A nanobody against a Hymenobacter pyridoxamine 5'-phosphate oxidase family protein

A tryptophan at the end of a helical stretch, beside a loop and residues from several strands, marks the site considered here. The target is a pyridoxamine 5'-phosphate oxidase family protein from Hymenobacter, possibly a single domain of it, and the binder is a nanobody (VHH). All structures and binding outcomes are computed, and none is measured.

Target sequence: MAEQIAVSHDISKLVDKIKDIRIAMMTTVEPDGTLHSRPMFTHEPEANGTLWFFTEHDSKKIDEVQRDRRINLGYSKPEDNLYVAISGTANVVTDRAKIKELWTESLRGWFPKGQDDPNVALLKVTIDMGEFWDSPNATLLRAYTYAKAVLTGETYKAGPDEHAIVKP

Starting nanobody: QVQLVESGGGLVQAGGSLRLSCAASGSVSSIKNMGWYRQAPGKERELVAAITLSDGSTYYADSVKGRFTISRDNAKNTVYLQMNSLKPEDTAVYYCAAFMGFPGFAYWGQGTQVTVSS

Computed backbone of the complex, before any changes:
């Protein structure tokens, strides 16, 4: 029997793990097919899993997303053995009402003119698929799991809280 | 990692002056802008002044224009806020911030109290 990774349609655990990290490496596709990555700060995710990022409208990533909406987000928090990978679809959003809704005054550090600055843009990311790894300290868990397997004959398998694929 | 160390706060009479300093250390080459925020009790933190490290261009909140001046010392990785003609309304905790190359991620200092008595 092939080993199965848990698949879920419930994004709540994925969103919670993204909130725990916030900073992602976002990868976009350049016109020549080269993958281009940069750090991005994840705004508070919506309950439906939509992700939002503030960015400069005149940046190269805006042009890249408009040409090819496919993106990847890589989140990592190594001290917690926590990693999240997102395959998503990005859209550029310049709607003033949405920018006002998400705006916080700390963003004036990048946009001193405030939320009405025409260079304020949002990237809206719809999660197409996410995968996470969220294990406790593997050394201690591995030792306990090995001893249990020796005594019972059971093999350790990561549960859906530790490794899962999420297709919203 | 970027560390920010603020100094220069204190108690001053209205009409007086103070000079705040913020020394940055660590990964300072990745900082795009530096600035000063302030937060009075019960109010949101507001941007007071900012300076772009690459070209020295500055921003000031309307409430402080003509009274406050932000400047930098590139050799010391330090920014300053010269505060003149202080008013009781300027009383707040002043925070230094270092704005990294992507919106939303900043390092913050611990804050320094400025109190302006009437």

Numbering is sequential along each chain and follows no antibody scheme. Each variant is built on and compared with the baseline, the best design so far, which changes only where stated.

1. The first variant has aspartate in place of Asn33, a CDR1 residue that hydrogen-bonds to the backbone of target Gly109. In this binder, the mutation sharply reduces predicted binding. No reliable complex emerges. Asparagine can donate a hydrogen bond to a backbone carbonyl whereas charged aspartate cannot, which may account for the loss.

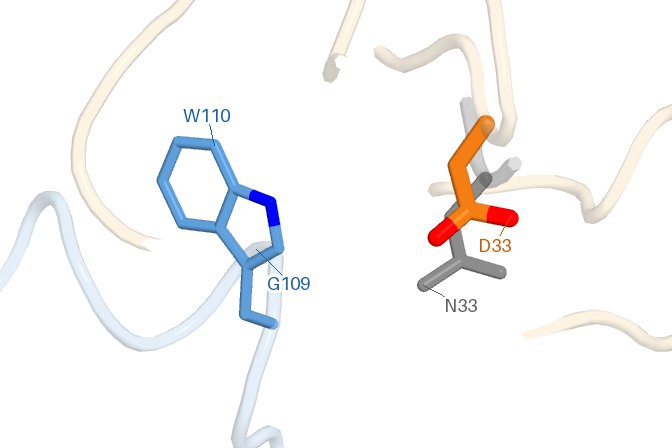
Aspartate in place of Asn33 near target Gly109 and Trp110, with the old side chain gray, the new one orange and target residues blue. In every panel, a dashed line is a polar contact in that particular model; a bond that most other predictions lack is treated as absent in the text.

2. Lysine is put in place of Tyr59, which lies against target Pro112 from CDR2. The mutation is predicted to render the binder less potent than the baseline. Lysine still reaches Pro112, so the contacts alone give no explanation, although a flexible chain may cover proline less well than a flat ring.

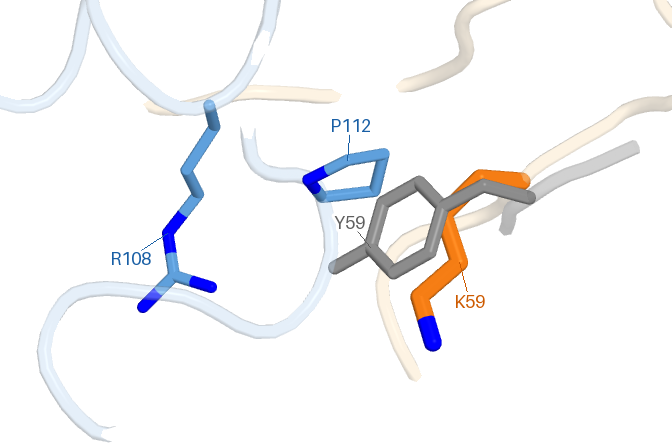
Lysine in place of Tyr59, with target Arg108 and Pro112.

3. This variant combines glycine in place of Ser57 (CDR2) with methionine in place of Gly104 (CDR3). Ser57 has no stable target contact, and Gly104 only grazes target Phe41, Leu107 and Trp110. Predicted binding improves, and both mutations enter the baseline.

The nanobody shifts on the target. Gly57 brushes target Lys113, the Met104 backbone and Asn33 gain hydrogen bonds to target Trp110, and Asn33 and Ala50 settle against target Pro112. Framework Tyr37 gives up its contacts with target Glu105 and Ser106. The new seating may explain the gain, which cannot be assigned to either mutation alone.

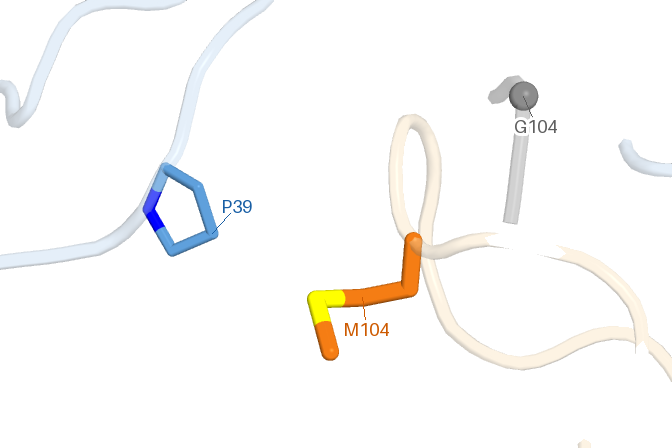
Methionine in place of Gly104, with target Pro39 and the old binder overlaid on the new pose.

4. Serine is tested in place of Asp55, the CDR2 residue that forms a salt bridge with target Lys113. Benchmarked against the baseline, the variant ranks lower for predicted binding. The short, neutral serine keeps no lasting contact, suggesting that the charge pair contributes.

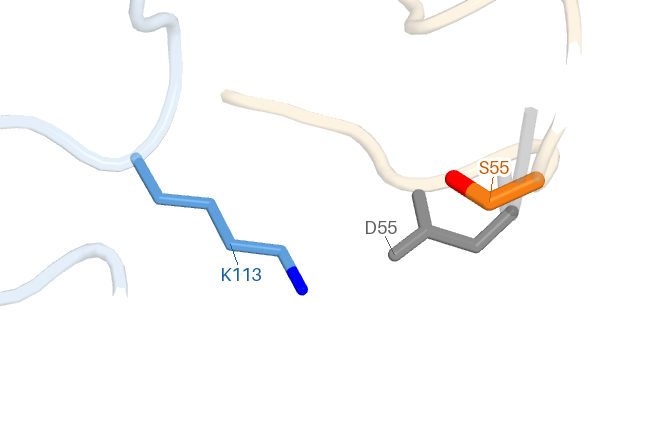
Serine in place of Asp55, with target Lys113.

5. Valine is put in place of Thr52, a CDR2 residue in marginal contact with target Pro112 and Lys113. Introducing it is expected to raise binding, and it joins the baseline. Val52 rests against both residues. Exchanging a hydroxyl for a methyl group preserves the branched shape and probably suits the proline ring and the lysine's hydrocarbon stem.

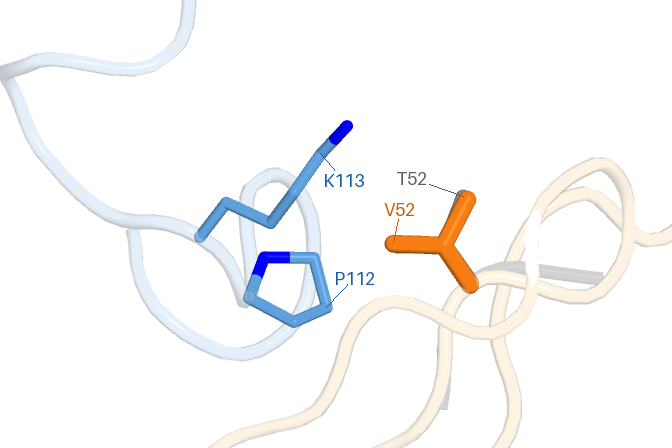
Valine in place of Thr52, with target Pro112 and Lys113.

6. Next comes glutamate in place of Pro103, which in the current pose sits in CDR3 against target Ile23, Pro39, Met40 and Phe41. As modeled, it appears to impair binding. Glu103 touches target Arg38 and Pro39 instead, while Phe102 loses target Phe41 and Val52 loses target Lys113. A charged side chain seems ill suited to this nonpolar strand surface, and the loop may also miss proline's rigidity.

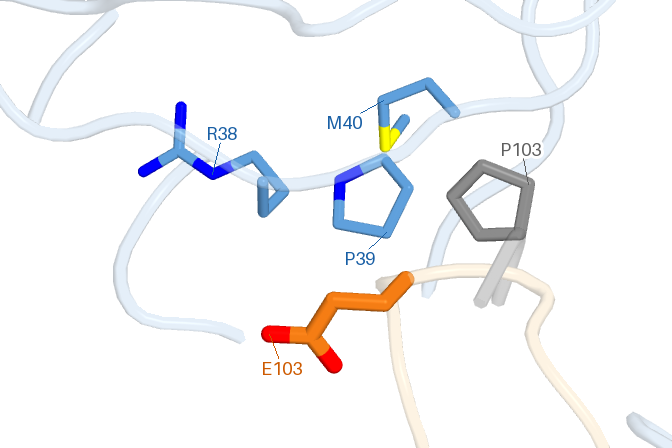
Glutamate in place of Pro103, with target Arg38, Pro39 and Met40 and the old binder overlaid on the new pose.

7. This variant has isoleucine in place of Asn33 and valine in place of Gly101. Asn33 hydrogen-bonds to the backbone of target Gly109 and Trp110 and touches target Pro112, while Gly101, in CDR3, skims target Glu56 and Trp110. Together the mutations greatly reduce predicted binding. The complex cannot be modeled with confidence. Isoleucine, like aspartate, lacks a side-chain donor, but crowding by valine could also be responsible.

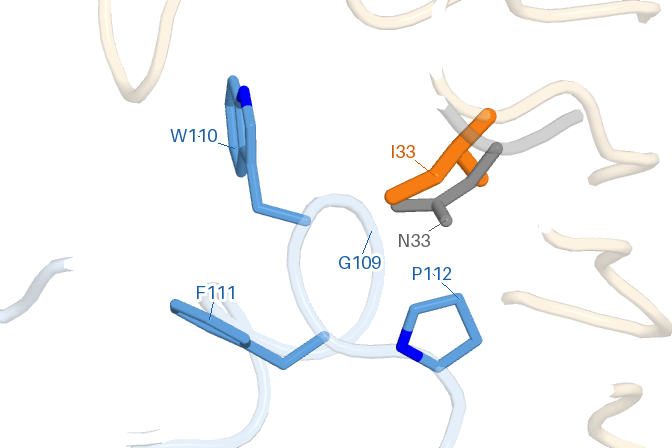
Isoleucine in place of Asn33, with target Gly109, Trp110, Phe111 and Pro112.

8. Leucine is tested in place of Tyr59, which now spans target Arg108 and Pro112. The prediction is a much less potent binder. Leu59 retains Pro112 but not Arg108, and Val52 loses target Lys113. Hydrophobicity alone seems insufficient here without the reach and flat face of tyrosine.

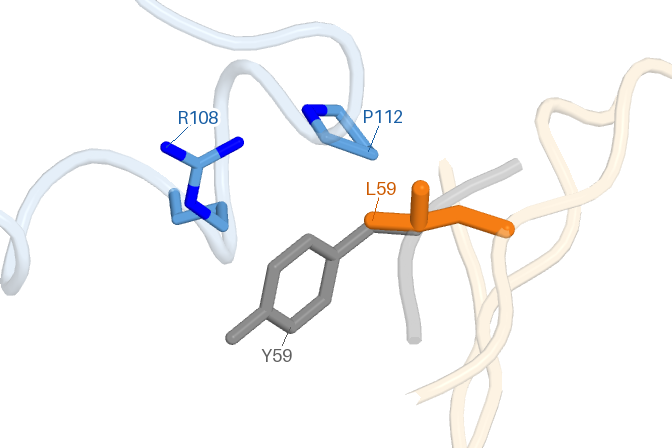
Leucine in place of Tyr59, with target Arg108 and Pro112.

9. Isoleucine is put in place of Phe102. This CDR3 ring nestles among target Phe41, Phe54, Leu107, Trp110 and Phe111, and its backbone hydrogen-bonds to target Glu56. Computed binding deteriorates. Ile102 lies against target Pro39 instead, its backbone bonding to target Trp110. Pro103 trades target Pro39 and Met40 for Trp110, and Met104 loses its hydrogen bond. The largely aromatic pocket probably favors a ring.

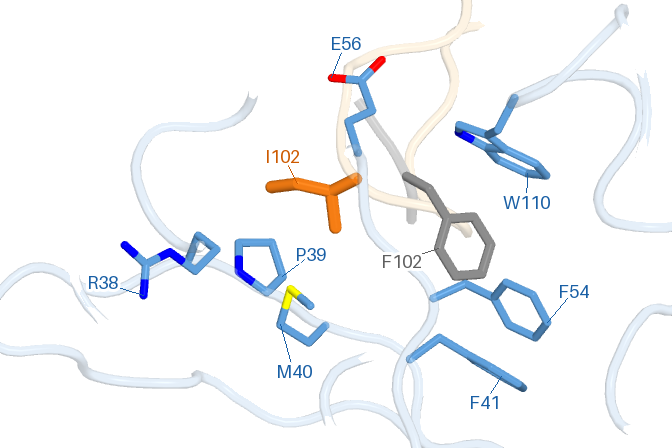
Isoleucine in place of Phe102, with target residues including Pro39, Phe41, Phe54 and Trp110.

10. Leucine in place of Phe102 alters the same pocket contact. This variant ranks below the baseline for predicted binding. Leu102 moves to target Arg38, with a backbone bond to target Trp110. Met104 gains target Ile23 and Phe41 but loses its hydrogen bond, and Pro103 leaves target Pro39. Neither aliphatic residue occupies the pocket, which points to aromatic shape more than branching.

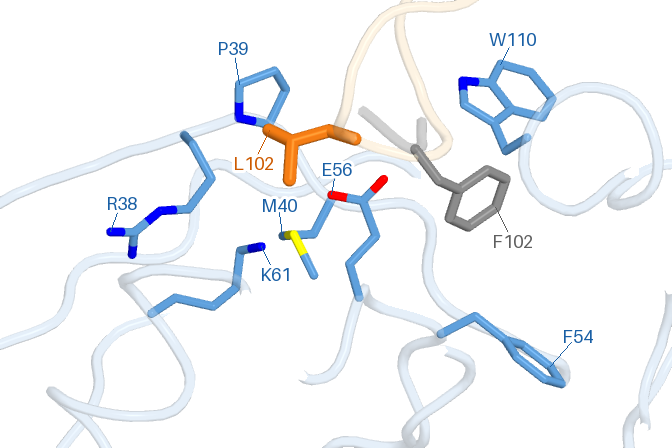
Leucine in place of Phe102, with target residues including Arg38, Phe54, Glu56 and Trp110.

11. Arginine in place of Tyr59 is paired with alanine in place of Gly101. The tyrosine covers target Arg108 and Pro112, and the glycine lightly touches target Glu56 and Trp110. Introducing both is expected to lower binding substantially. Ala101 keeps those faint contacts, whereas Arg59 brings a positive charge close to Arg108, which framework Leu47 no longer touches. Repulsion is plausible, though the alanine may contribute.

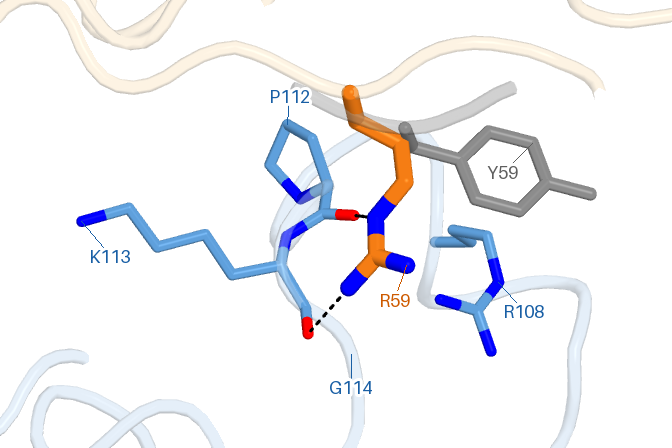
Arginine in place of Tyr59, with target Arg108, Pro112, Lys113 and Gly114.

12. Isoleucine is tested in place of Phe99, a CDR3 residue lying over target Gly109 and Trp110. In the model, it appears to impair binding. Ile99 keeps only Trp110, and Val52 loses target Lys113. Glycine leaves the helix backbone exposed, and a flat ring probably covers it better.

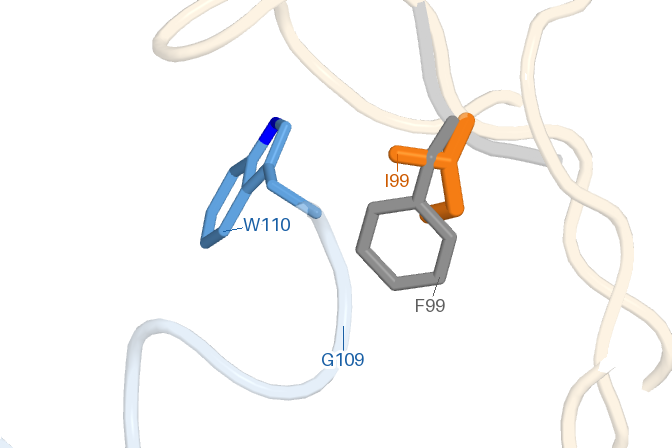
Isoleucine in place of Phe99, with target Gly109 and Trp110.

13. Phenylalanine is put in place of Asp55, the salt-bridge partner of target Lys113. The mutation strongly reduces predicted binding. Phe55 makes only a glancing contact with the lysine, and Val52 loses its hold on it. As with serine, the charge pair is gone, and the added bulk may also disturb CDR2.

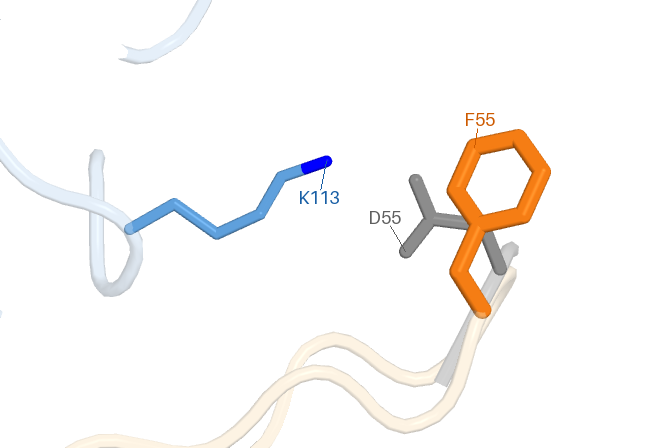
Phenylalanine in place of Asp55, with target Lys113.

14. This variant carries aspartate in place of Tyr59 and methionine in place of Phe99, which respectively cover target Arg108 and Pro112, and target Gly109 and Trp110. The pair is predicted to render the binder far less potent. No dependable pose is obtained, despite an acid that could in principle pair with Arg108. Losing both rings is a likely cause, but their shares cannot be separated.

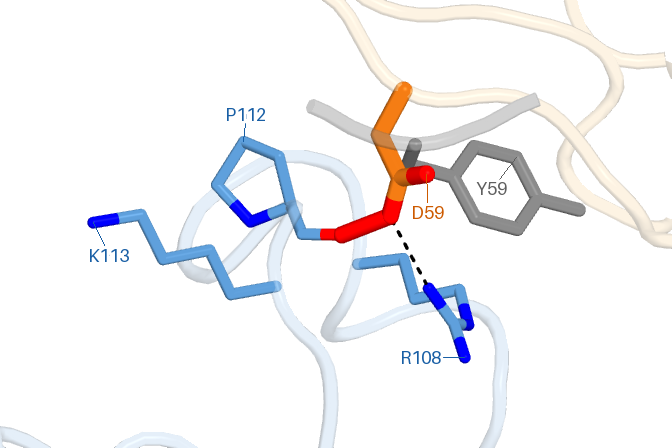
Aspartate in place of Tyr59, with target Arg108, Pro112 and Lys113.

15. Phenylalanine in place of Tyr59 accompanies isoleucine in place of Phe105. Tyr59 touches target Arg108 and Pro112, while Phe105, in CDR3, now has no consistent contact. Predicted binding deteriorates. Phe59 preserves both contacts, Ile105 grazes target Trp110, and Ala106 comes to rest on it. However, Phe102 loses target Phe41 and Glu56, and Met104 loses its hydrogen bond. Disturbance of CDR3 may be responsible, although a role for the tyrosine hydroxyl is not excluded.

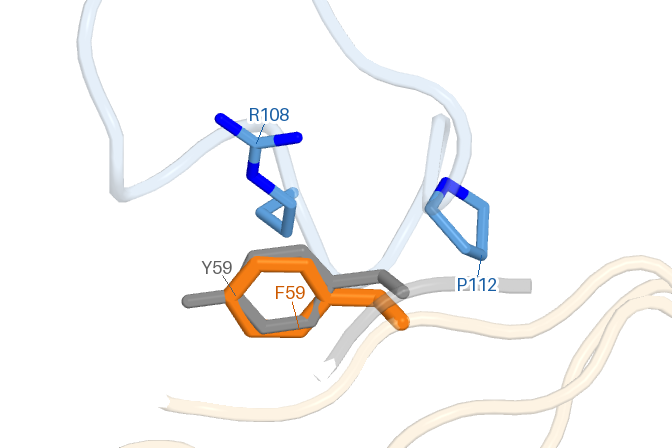
Phenylalanine in place of Tyr59, with target Arg108 and Pro112.

16. Proline is tested in place of Ala106, a CDR3 residue without a stable target contact in the baseline. The variant ranks higher for predicted binding and becomes the baseline. Pro106 lies against target Trp110. Proline rings often pair well with aromatic faces, and this one may also stiffen the loop.

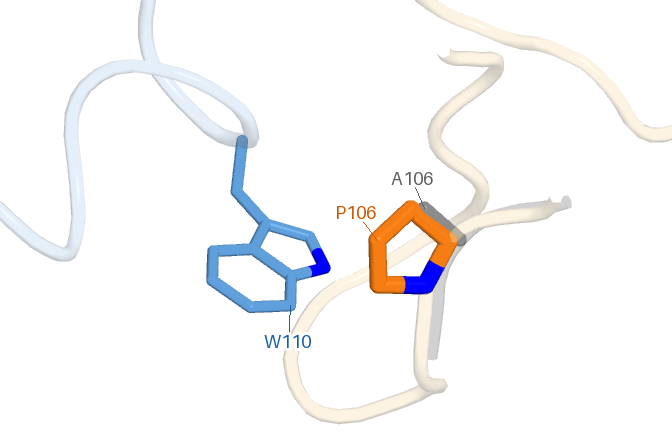
Proline in place of Ala106, with target Trp110.

17. Lysine in place of Tyr59 is revisited on this baseline, where the tyrosine contacts target Arg108 and Pro112. Introducing it is expected to lower binding. Lys59 keeps Pro112 but sits near the like-charged Arg108. Leu47 loses Arg108, and Pro106 loses target Trp110. Repulsion probably adds to the cost of removing the ring.

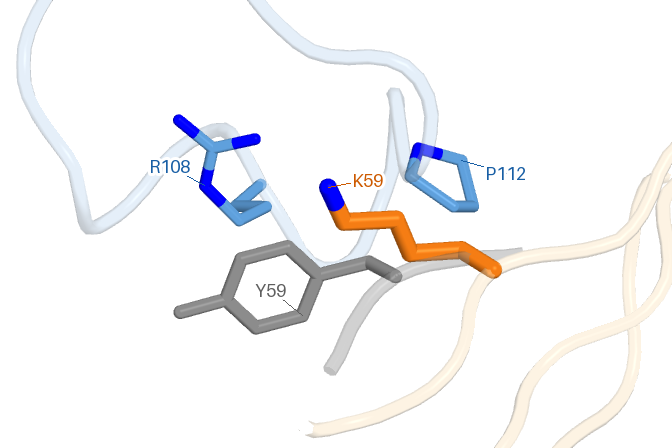
Lysine in place of Tyr59, with target Arg108 and Pro112.

The best design is variant 16, which carries Val52, Gly57, Met104 and Pro106. It ranks far above the starting nanobody for predicted binding, and its interface is modeled with confidence.

Final nanobody: QVQLVESGGGLVQAGGSLRLSCAASGSVSSIKNMGWYRQAPGKERELVAAIVLSDGGTYYADSVKGRFTISRDNAKNTVYLQMNSLKPEDTAVYYCAAFMGFPMFPYWGQGTQVTVSS

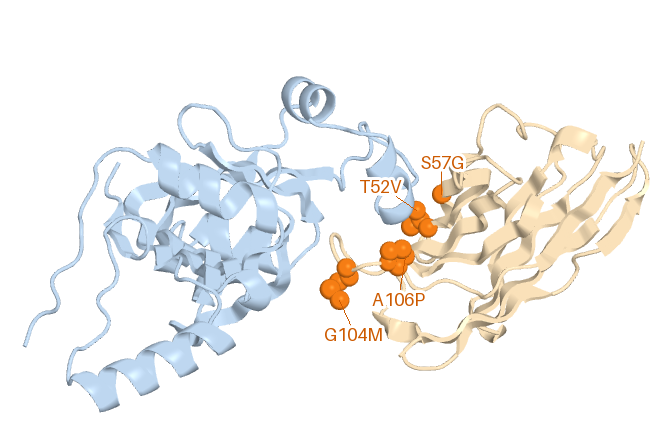
The final complex, with the target pale blue, the binder pale orange and side chains that differ from the start as orange spheres.

The predictions favor a binder that surrounds target Trp110. In CDR3, they prefer phenylalanine at 102 for the aromatic pocket and at 99 over target Gly109, with proline at 103 on the nonpolar strands and at 106 against the tryptophan. Asn33 and the Met104 backbone supply hydrogen bonds, although the methionine side chain's own value is unresolved. In CDR2, they favor tyrosine at 59 across target Arg108 and Pro112, a small nonpolar valine at 52, and an acid at 55 for target Lys113.

The same predictions argue against negative charge at 33 or 103, positive charge at 59, loss of the acid at 55, and aliphatic replacements for the rings at 59, 99 and 102.